Biochemist: A phenylalanine sits on a strand at this site, with charged and polar side chains nearby. The target is an IrrE N-terminal-like domain-containing protein from unclassified Candidatus Absconditabacteria.

Its sequence is: MKKSKNLIPHTEIVHHPVGLTEYRLRTETFRQFLQVFVGDIGESRHKAFFEELGLSEVEYDLGGFYSKELKYTNIIRLRSYSLNTLIHELTHFIAHQCVVIGCEFTEEIPAYITEEVFSKLMILGNGKFRVRKEYYLE

The starting minibinder, of 89 residues, is: RFFDRFRSRMSKREFKRAQDRMDRLLDRLIDRSERRGNRRFFKKFKYLRYLVRSFSPDDPGAYDFFLFLLDLLRDLIEEYREYERRRRQ

In silico complex, binder last:
Amino acid sequence: MKKSKNLIPHTEIVHHPVGLTEYRLRTETFRQFLQVFVGDIGESRHKAFFEELGLSEVEYDLGGFYSKELKYTNIIRLRSYSLNTLIHELTHFIAHQCVVIGCEFTEEIPAYITEEVFSKLMILGNGKFRVRKEYYLE
Amino acid sequence: RFFDRFRSRMSKREFKRAQDRMDRLLDRLIDRSERRGNRRFFKKFKYLRYLVRSFSPDDPGAYDFFLFLLDLLRDLIEEYREYERRRRQ
Repeated sequence: MKKSKNLIPHTEIVHHPVGLTEYRLRTETFRQFLQVFVGDIGESRHKAFFEELGLSEVEYDLGGFYSKELKYTNIIRLRSYSLNTLIHELTHFIAHQCVVIGCEFTEEIPAYITEEVFSKLMILGNGKFRVRKEYYLE
Repeated sequence: RFFDRFRSRMSKREFKRAQDRMDRLLDRLIDRSERRGNRRFFKKFKYLRYLVRSFSPDDPGAYDFFLFLLDLLRDLIEEYREYERRRRQ
């Protein structure tokens, strides 16, 4: 059996014609699915896009957004490739994983989940995520 | 039963047909929930249909993802039927 090199899930990047890029990740250990949508297509197009997907609760007004959707599915939406905003929303996701698995946030397990998910997003993002000033307009 | 038929391994051709059947089932559930004014479930079925349409049978890990979606659909249908049963009482 060949050693797997499937650290980068190529089918996990979708470039939507409307101008959003969607990243898809699964955690092997806890059967969690995470979708990260990045881009600012304006409020009207945002509402139409997410309404069509059945995700009308994904808000536009904030620079970042996190929600749990179906039992094991999670959404992060970012208006930009801000590392600051990504880390903010990713923290919500990790805290939720601690609730799902019944561990404390300060334990090693959430640290490893964070490392896995962040590393995969940095690879998929191919250098696009950058540290930015914290001021985001609403 | 639809869900039981997907517990065994499938060829890629069989897998594509299973994906199409799940899509059609979701179309019917979307229509039904819309007709009954169940906006909560209407949105959830639409989201699950998006996920079903989001992969190719040829993608790495597609079968495991399909099984994941099957479990979600089963749970969601049970919730939907319980909700409708409760409203009738």

How do they meet?

Structural biologist: The structures are predictions, and every statement about binding is inferred from them without measurement. That phenylalanine is target F33. The binder covers it and its surroundings with helix 3, helix 4 and the loop between them.

Biochemist: What does L48->F + L51->H do in the binder?

Structural biologist: On helix 3, L48 rests against target L70 and L51 against target F33. The candidate ranks far worse than the start. Both new side chains keep those partners, but binder F68 loses F33. A bulkier ring or a polar histidine may fit this nonpolar patch poorly, though I can't separate their effects.

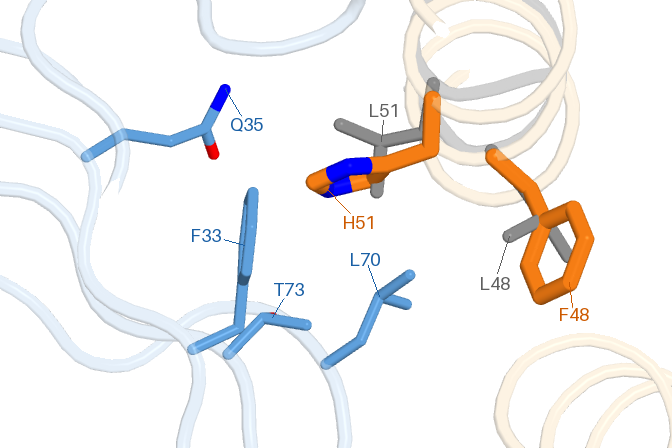
L48->F + L51->H near target F33, Q35, L70 and T73, with old side chains gray, new ones orange and target residues blue. In every panel, a dashed line is a polar contact in that particular model; the text goes by what most predictions agree on, which may be fewer bonds.

Biochemist: And D59->L?

Structural biologist: D59, in the loop, touches target T11. Predicted affinity is about the same, so the starting design stays. Leucine meets target E12 instead, perhaps an even trade.

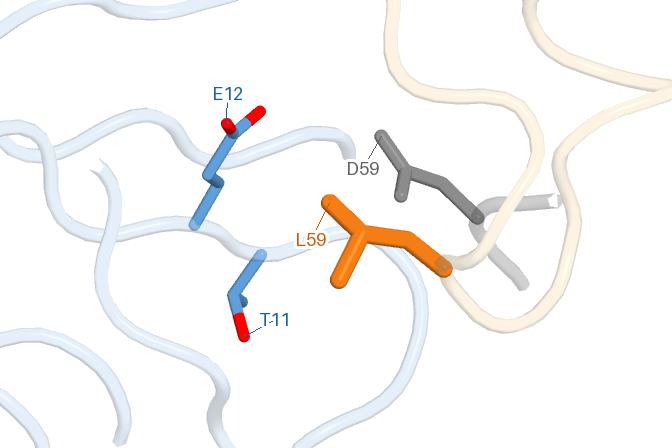
D59->L beside target T11 and E12.

Biochemist: What about K43->N + G61->W?

Structural biologist: K43 on helix 3 touches target G54 and hydrogen-bonds to target S56, while the backbone of loop residue G61 bonds to target R26. Predicted affinity is higher, making this the best design so far. N43 keeps the lysine's contacts, and W61 lies against target H10 and E12. Binder P60 and F65 gain target I8 and H10 respectively, and binder D64 forms a salt bridge with R26, although binder R39 loses its bridge to target E51. The tryptophan's broad surface is a plausible cause, but neither substitution is tested alone.

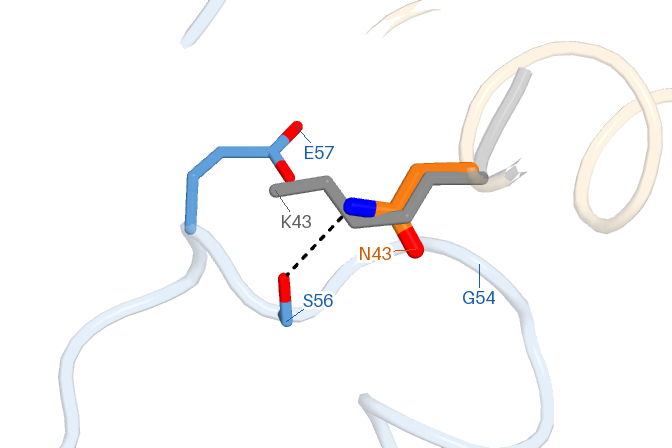
K43->N with target G54, S56 and E57.

Biochemist: With those carried forward, how does L48->F fare by itself?

Structural biologist: L48 leans on target L70, and replacing it ranks worse. Phenylalanine still reaches L70, but binder S54 loses a hydrogen bond to target R24, and the loop loses contact with target I8 and E12. The larger ring probably nudges the binder out of position.

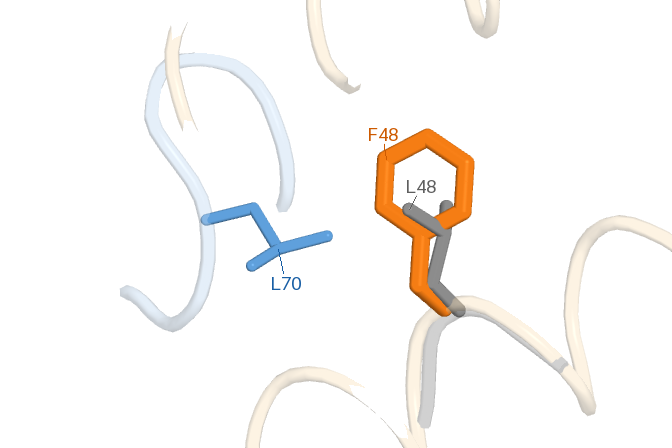
L48->F next to target L70.

Biochemist: What happens with L67->P + F68->L?

Structural biologist: Both are on helix 4, where L67 has no lasting target contact and F68 lies against target R26, F33, Y72 and T73. Predicted affinity is lower. L68 touches target R31 and Y72, giving up the ring's other partners. That loss could be responsible, as could proline's tendency to break a helix.

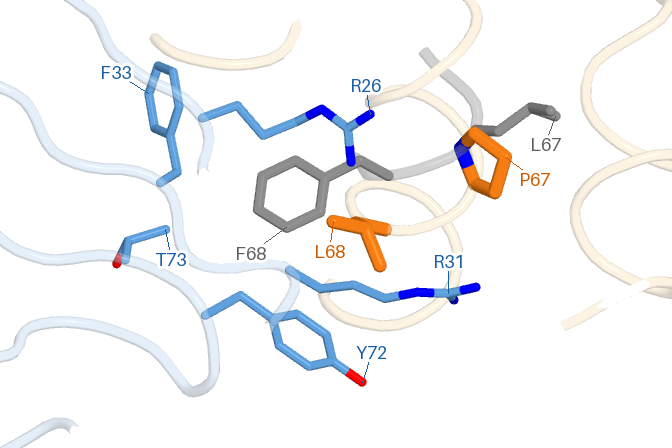
L67->P + F68->L with target R26, R31, F33, Y72 and T73.

Biochemist: And L72->I?

Structural biologist: Binder L72, on helix 4, touches target L70. This candidate ranks about level with the best design so far and isn't kept. Isoleucine holds the same contact, as seems reasonable for a similarly sized nonpolar side chain, though binder L51 loses target F33.

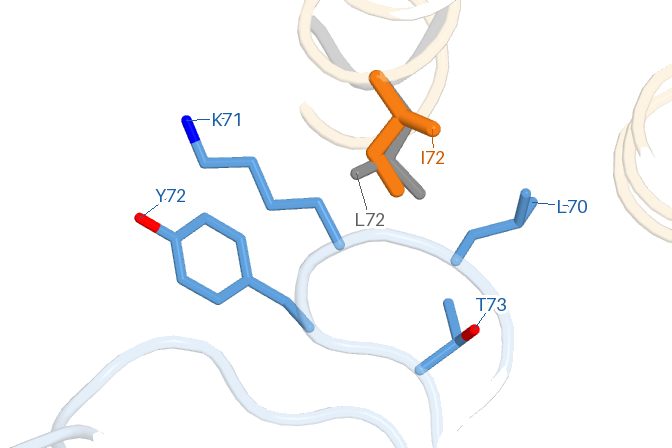
Binder L72->I near target L70, K71, Y72 and T73.

Biochemist: How about K46->S + Y50->M?

Structural biologist: On helix 3, K46 hydrogen-bonds to the backbone of target E51 and touches target E52. Y50 sits against target H16, E22 and L53, with hydrogen bonds to target E22 and R24. The pair ranks far worse. The binder can't be placed reliably, so there are no new contacts to describe. Methionine lacks tyrosine's ring and hydroxyl, and serine lacks lysine's reach; either may matter.

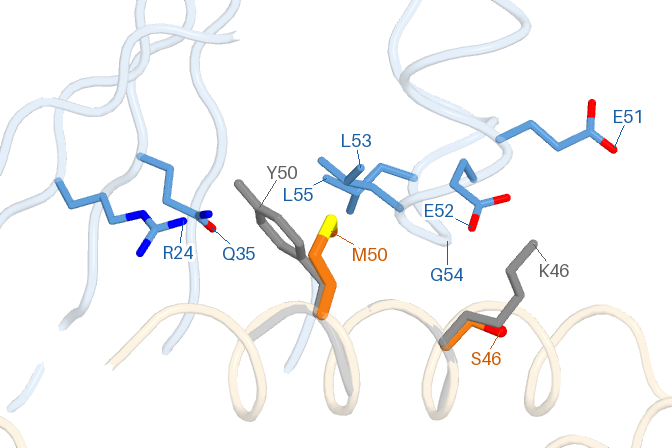
K46->S + Y50->M laid onto the earlier design's pose, near target R24, E51, E52 and L53.

Biochemist: What comes of L67->M + L72->N?

Structural biologist: L67 has no regular partner on the target, while L72 meets target L70. Here predicted affinity is lower. M67 also lacks a partner and N72 still touches L70, but the loop loses target I8 and E12. Since isoleucine is tolerated at 72, asparagine's polarity may be the trouble, although M67 could contribute.

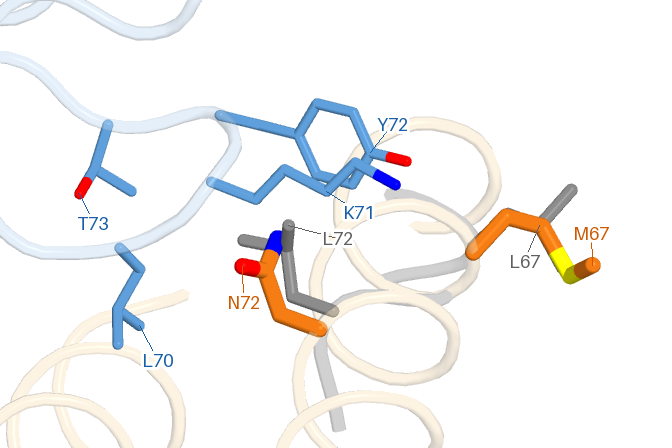
L67->M + L72->N with target L70, K71, Y72 and T73.

Biochemist: And W61->R + F65->V?

Structural biologist: W61 covers target H10 and E12, and F65, on helix 4, meets target H10 and F33. The candidate ranks worse. R61 finds no stable contact, and V65 only grazes target R26. Binder F55 and L76 pick up target F33 and L70 respectively, but that apparently fails to make up for the lost aromatic surface.

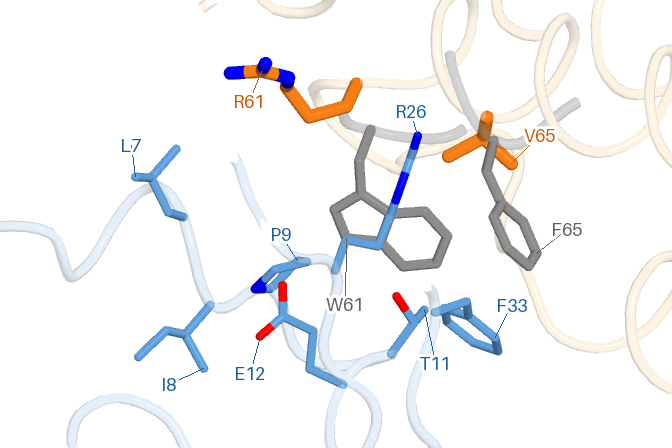
W61->R + F65->V near target I8, P9, E12, R26 and F33.

Biochemist: What does Y50->I + D64->E give?

Structural biologist: Y50 lies among target H16, E22, R24 and L53, and D64 on helix 4 pairs with target R26. Predicted affinity is far lower, and no trustworthy arrangement of the complex emerges. Both candidates that remove Y50 behave this way, suggesting that its ring and hydroxyl matter, but each carries another substitution. Here glutamate keeps the charge at 64 while lengthening the side chain.

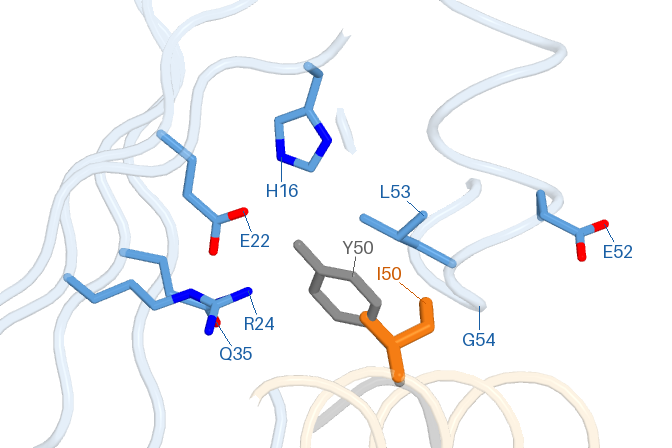
Y50->I laid onto the earlier design's pose, near target H16, E22, R24 and L53.

Biochemist: How does Y47->R do?

Structural biologist: Y47 on helix 3 nestles among target Q35, G54, L55, E69, L70, T73 and I75. It hydrogen-bonds to Q35, and its backbone bonds to that of target L53. Arginine ranks far worse. It bonds to Q35 and T73 and still reaches L70 and I75, but loses L55, E69 and the backbone bond. This partly nonpolar pocket seems to need the flat ring, for which a flexible, charged chain is a poor replacement.

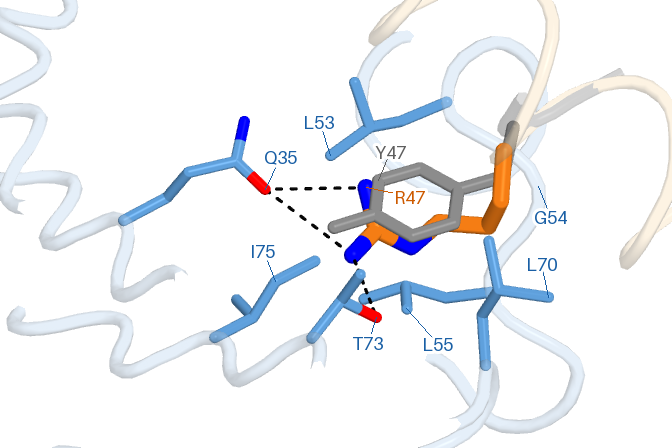
Y47->R among target Q35, L53, L55, L70, T73 and I75.

Biochemist: What about D59->L on the best design so far?

Structural biologist: In this background D59 has no persistent target contact. The candidate ranks better, and L59 is carried forward with N43 and W61. Leucine lies against target E12, and the backbone of binder S56 gains a hydrogen bond to that residue. W61 exchanges E12 for target P9, and binder D64 reaches target H10, while binder P60 loses target I8. The same substitution makes little difference in the starting design, so its benefit appears to depend on the earlier pair, plausibly on neighboring W61.

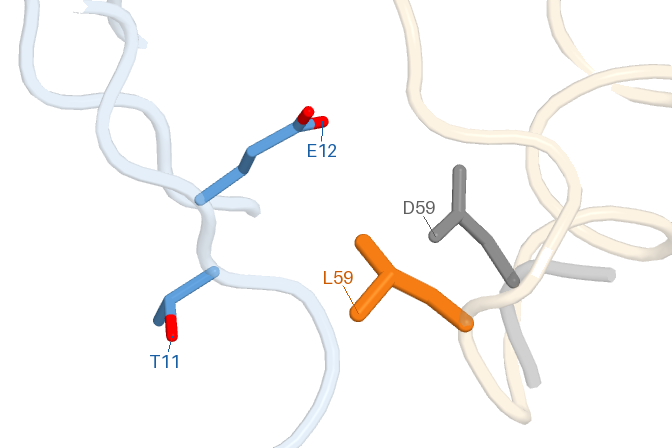
D59->L with target T11 and E12.

Biochemist: And L69->F?

Structural biologist: L69 on helix 4 makes no sustained contact with the target. Predicted affinity is far lower. F69 makes none either, so the contacts don't explain this. The larger ring might disturb the binder's own packing.

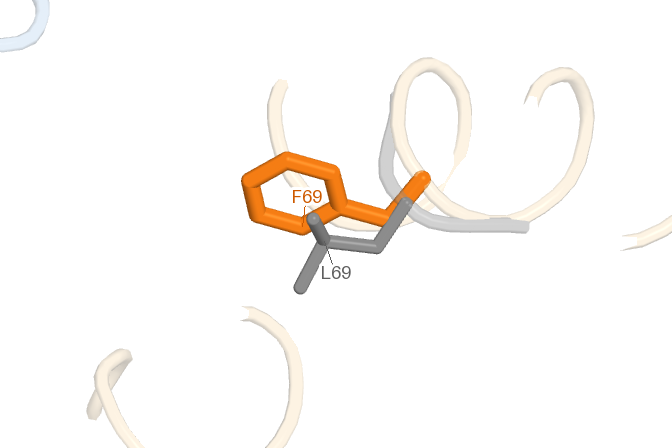
L69->F, with no target residue close enough to be drawn.

Biochemist: What happens with K46->Q + Y47->K?

Structural biologist: K46 engages target E51 and E52, and Y47 fills the pocket around target Q35, L55 and I75. This ranks far worse, and the binder's placement is too uncertain to read contacts from. Given the arginine result, I suspect the exchange of Y47 for another flexible, positive side chain, though Q46 may add to the damage.

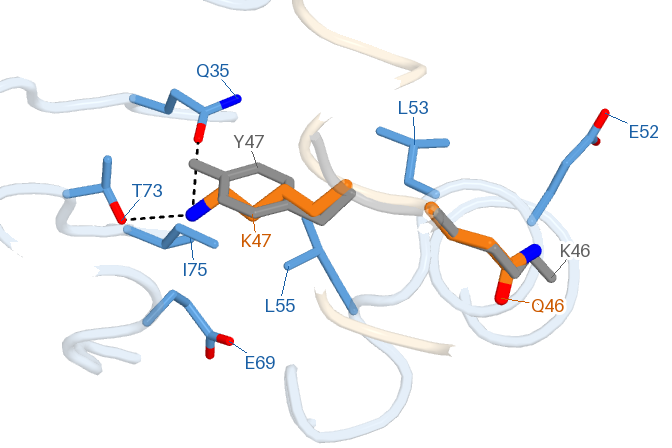
K46->Q + Y47->K near target Q35, E52, L53, L55 and I75.

Biochemist: How about F55->I + S56->N?

Structural biologist: In the loop, F55 just brushes target E12 and R24, and binder S56 bonds to E12 through its backbone. Predicted affinity is essentially unchanged, and the pair isn't adopted. I55 has no consistent contact and N56 only skims E12, so the original contacts probably contribute little.

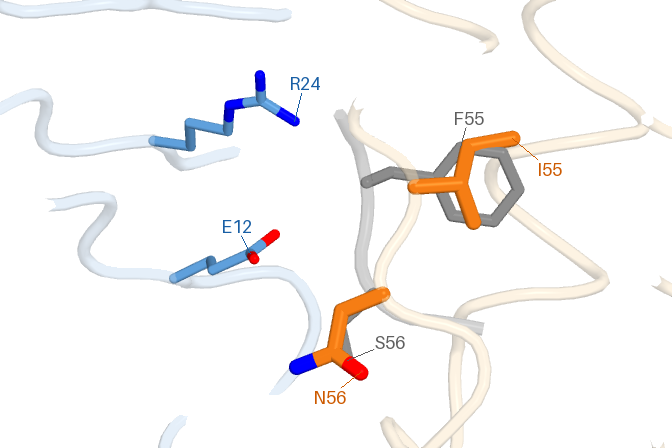
F55->I + S56->N beside target E12 and R24.

Biochemist: And D27->N?

Structural biologist: D27 is on helix 2, away from the interface. The candidate ranks about the same and isn't kept. N27 doesn't engage the target either, so removing this distant charge seems unimportant.

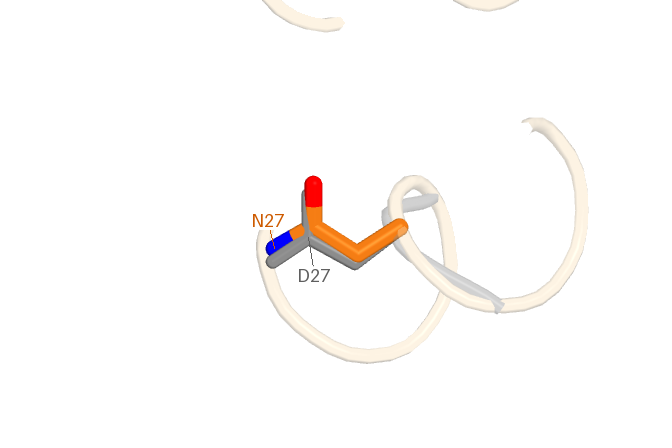
D27->N, with no target residue near enough to show.

Biochemist: Which design is best overall?

Structural biologist: The one carrying K43->N + D59->L + G61->W. It ranks far better than the start, and its interface is predicted with confidence.

Its sequence is: RFFDRFRSRMSKREFKRAQDRMDRLLDRLIDRSERRGNRRFFNKFKYLRYLVRSFSPDLPWAYDFFLFLLDLLRDLIEEYREYERRRRQ

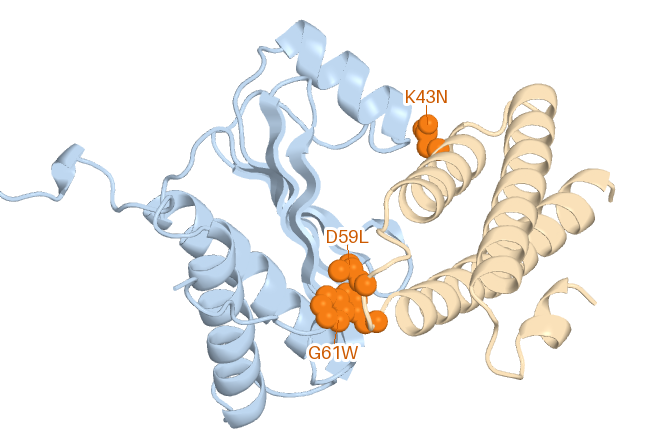
The whole final complex, with the target pale blue, the binder pale orange and side chains that differ from the start as orange spheres.

Biochemist: So what does this target want from a binder?

Structural biologist: The predictions favor tyrosines on helix 3: Y47 in the pocket lined by target Q35, L55, L70 and I75, and Y50 hydrogen-bonding to target H16, E22 and R24. The case for Y47 is firmer, because it is replaced on its own. They also favor leucines at binder 48 and 51, against target L70 and F33, and a nonpolar residue at binder 72. On helix 4, F65 and F68 cover target F33 and R26, with D64 supplying an opposite charge for the arginine. In the loop, the preferred combination, seen alongside binder N43, is W61 along target I8, P9 and H10, with L59 against target E12.

They disfavor a long, positive side chain at binder 47 and phenylalanine in place of leucine at 48 or 69. On the weaker evidence of paired substitutions, they also argue against removing the rings at 50, 61, 65 or 68, putting polar residues at 51 or 72, and placing proline within helix 4.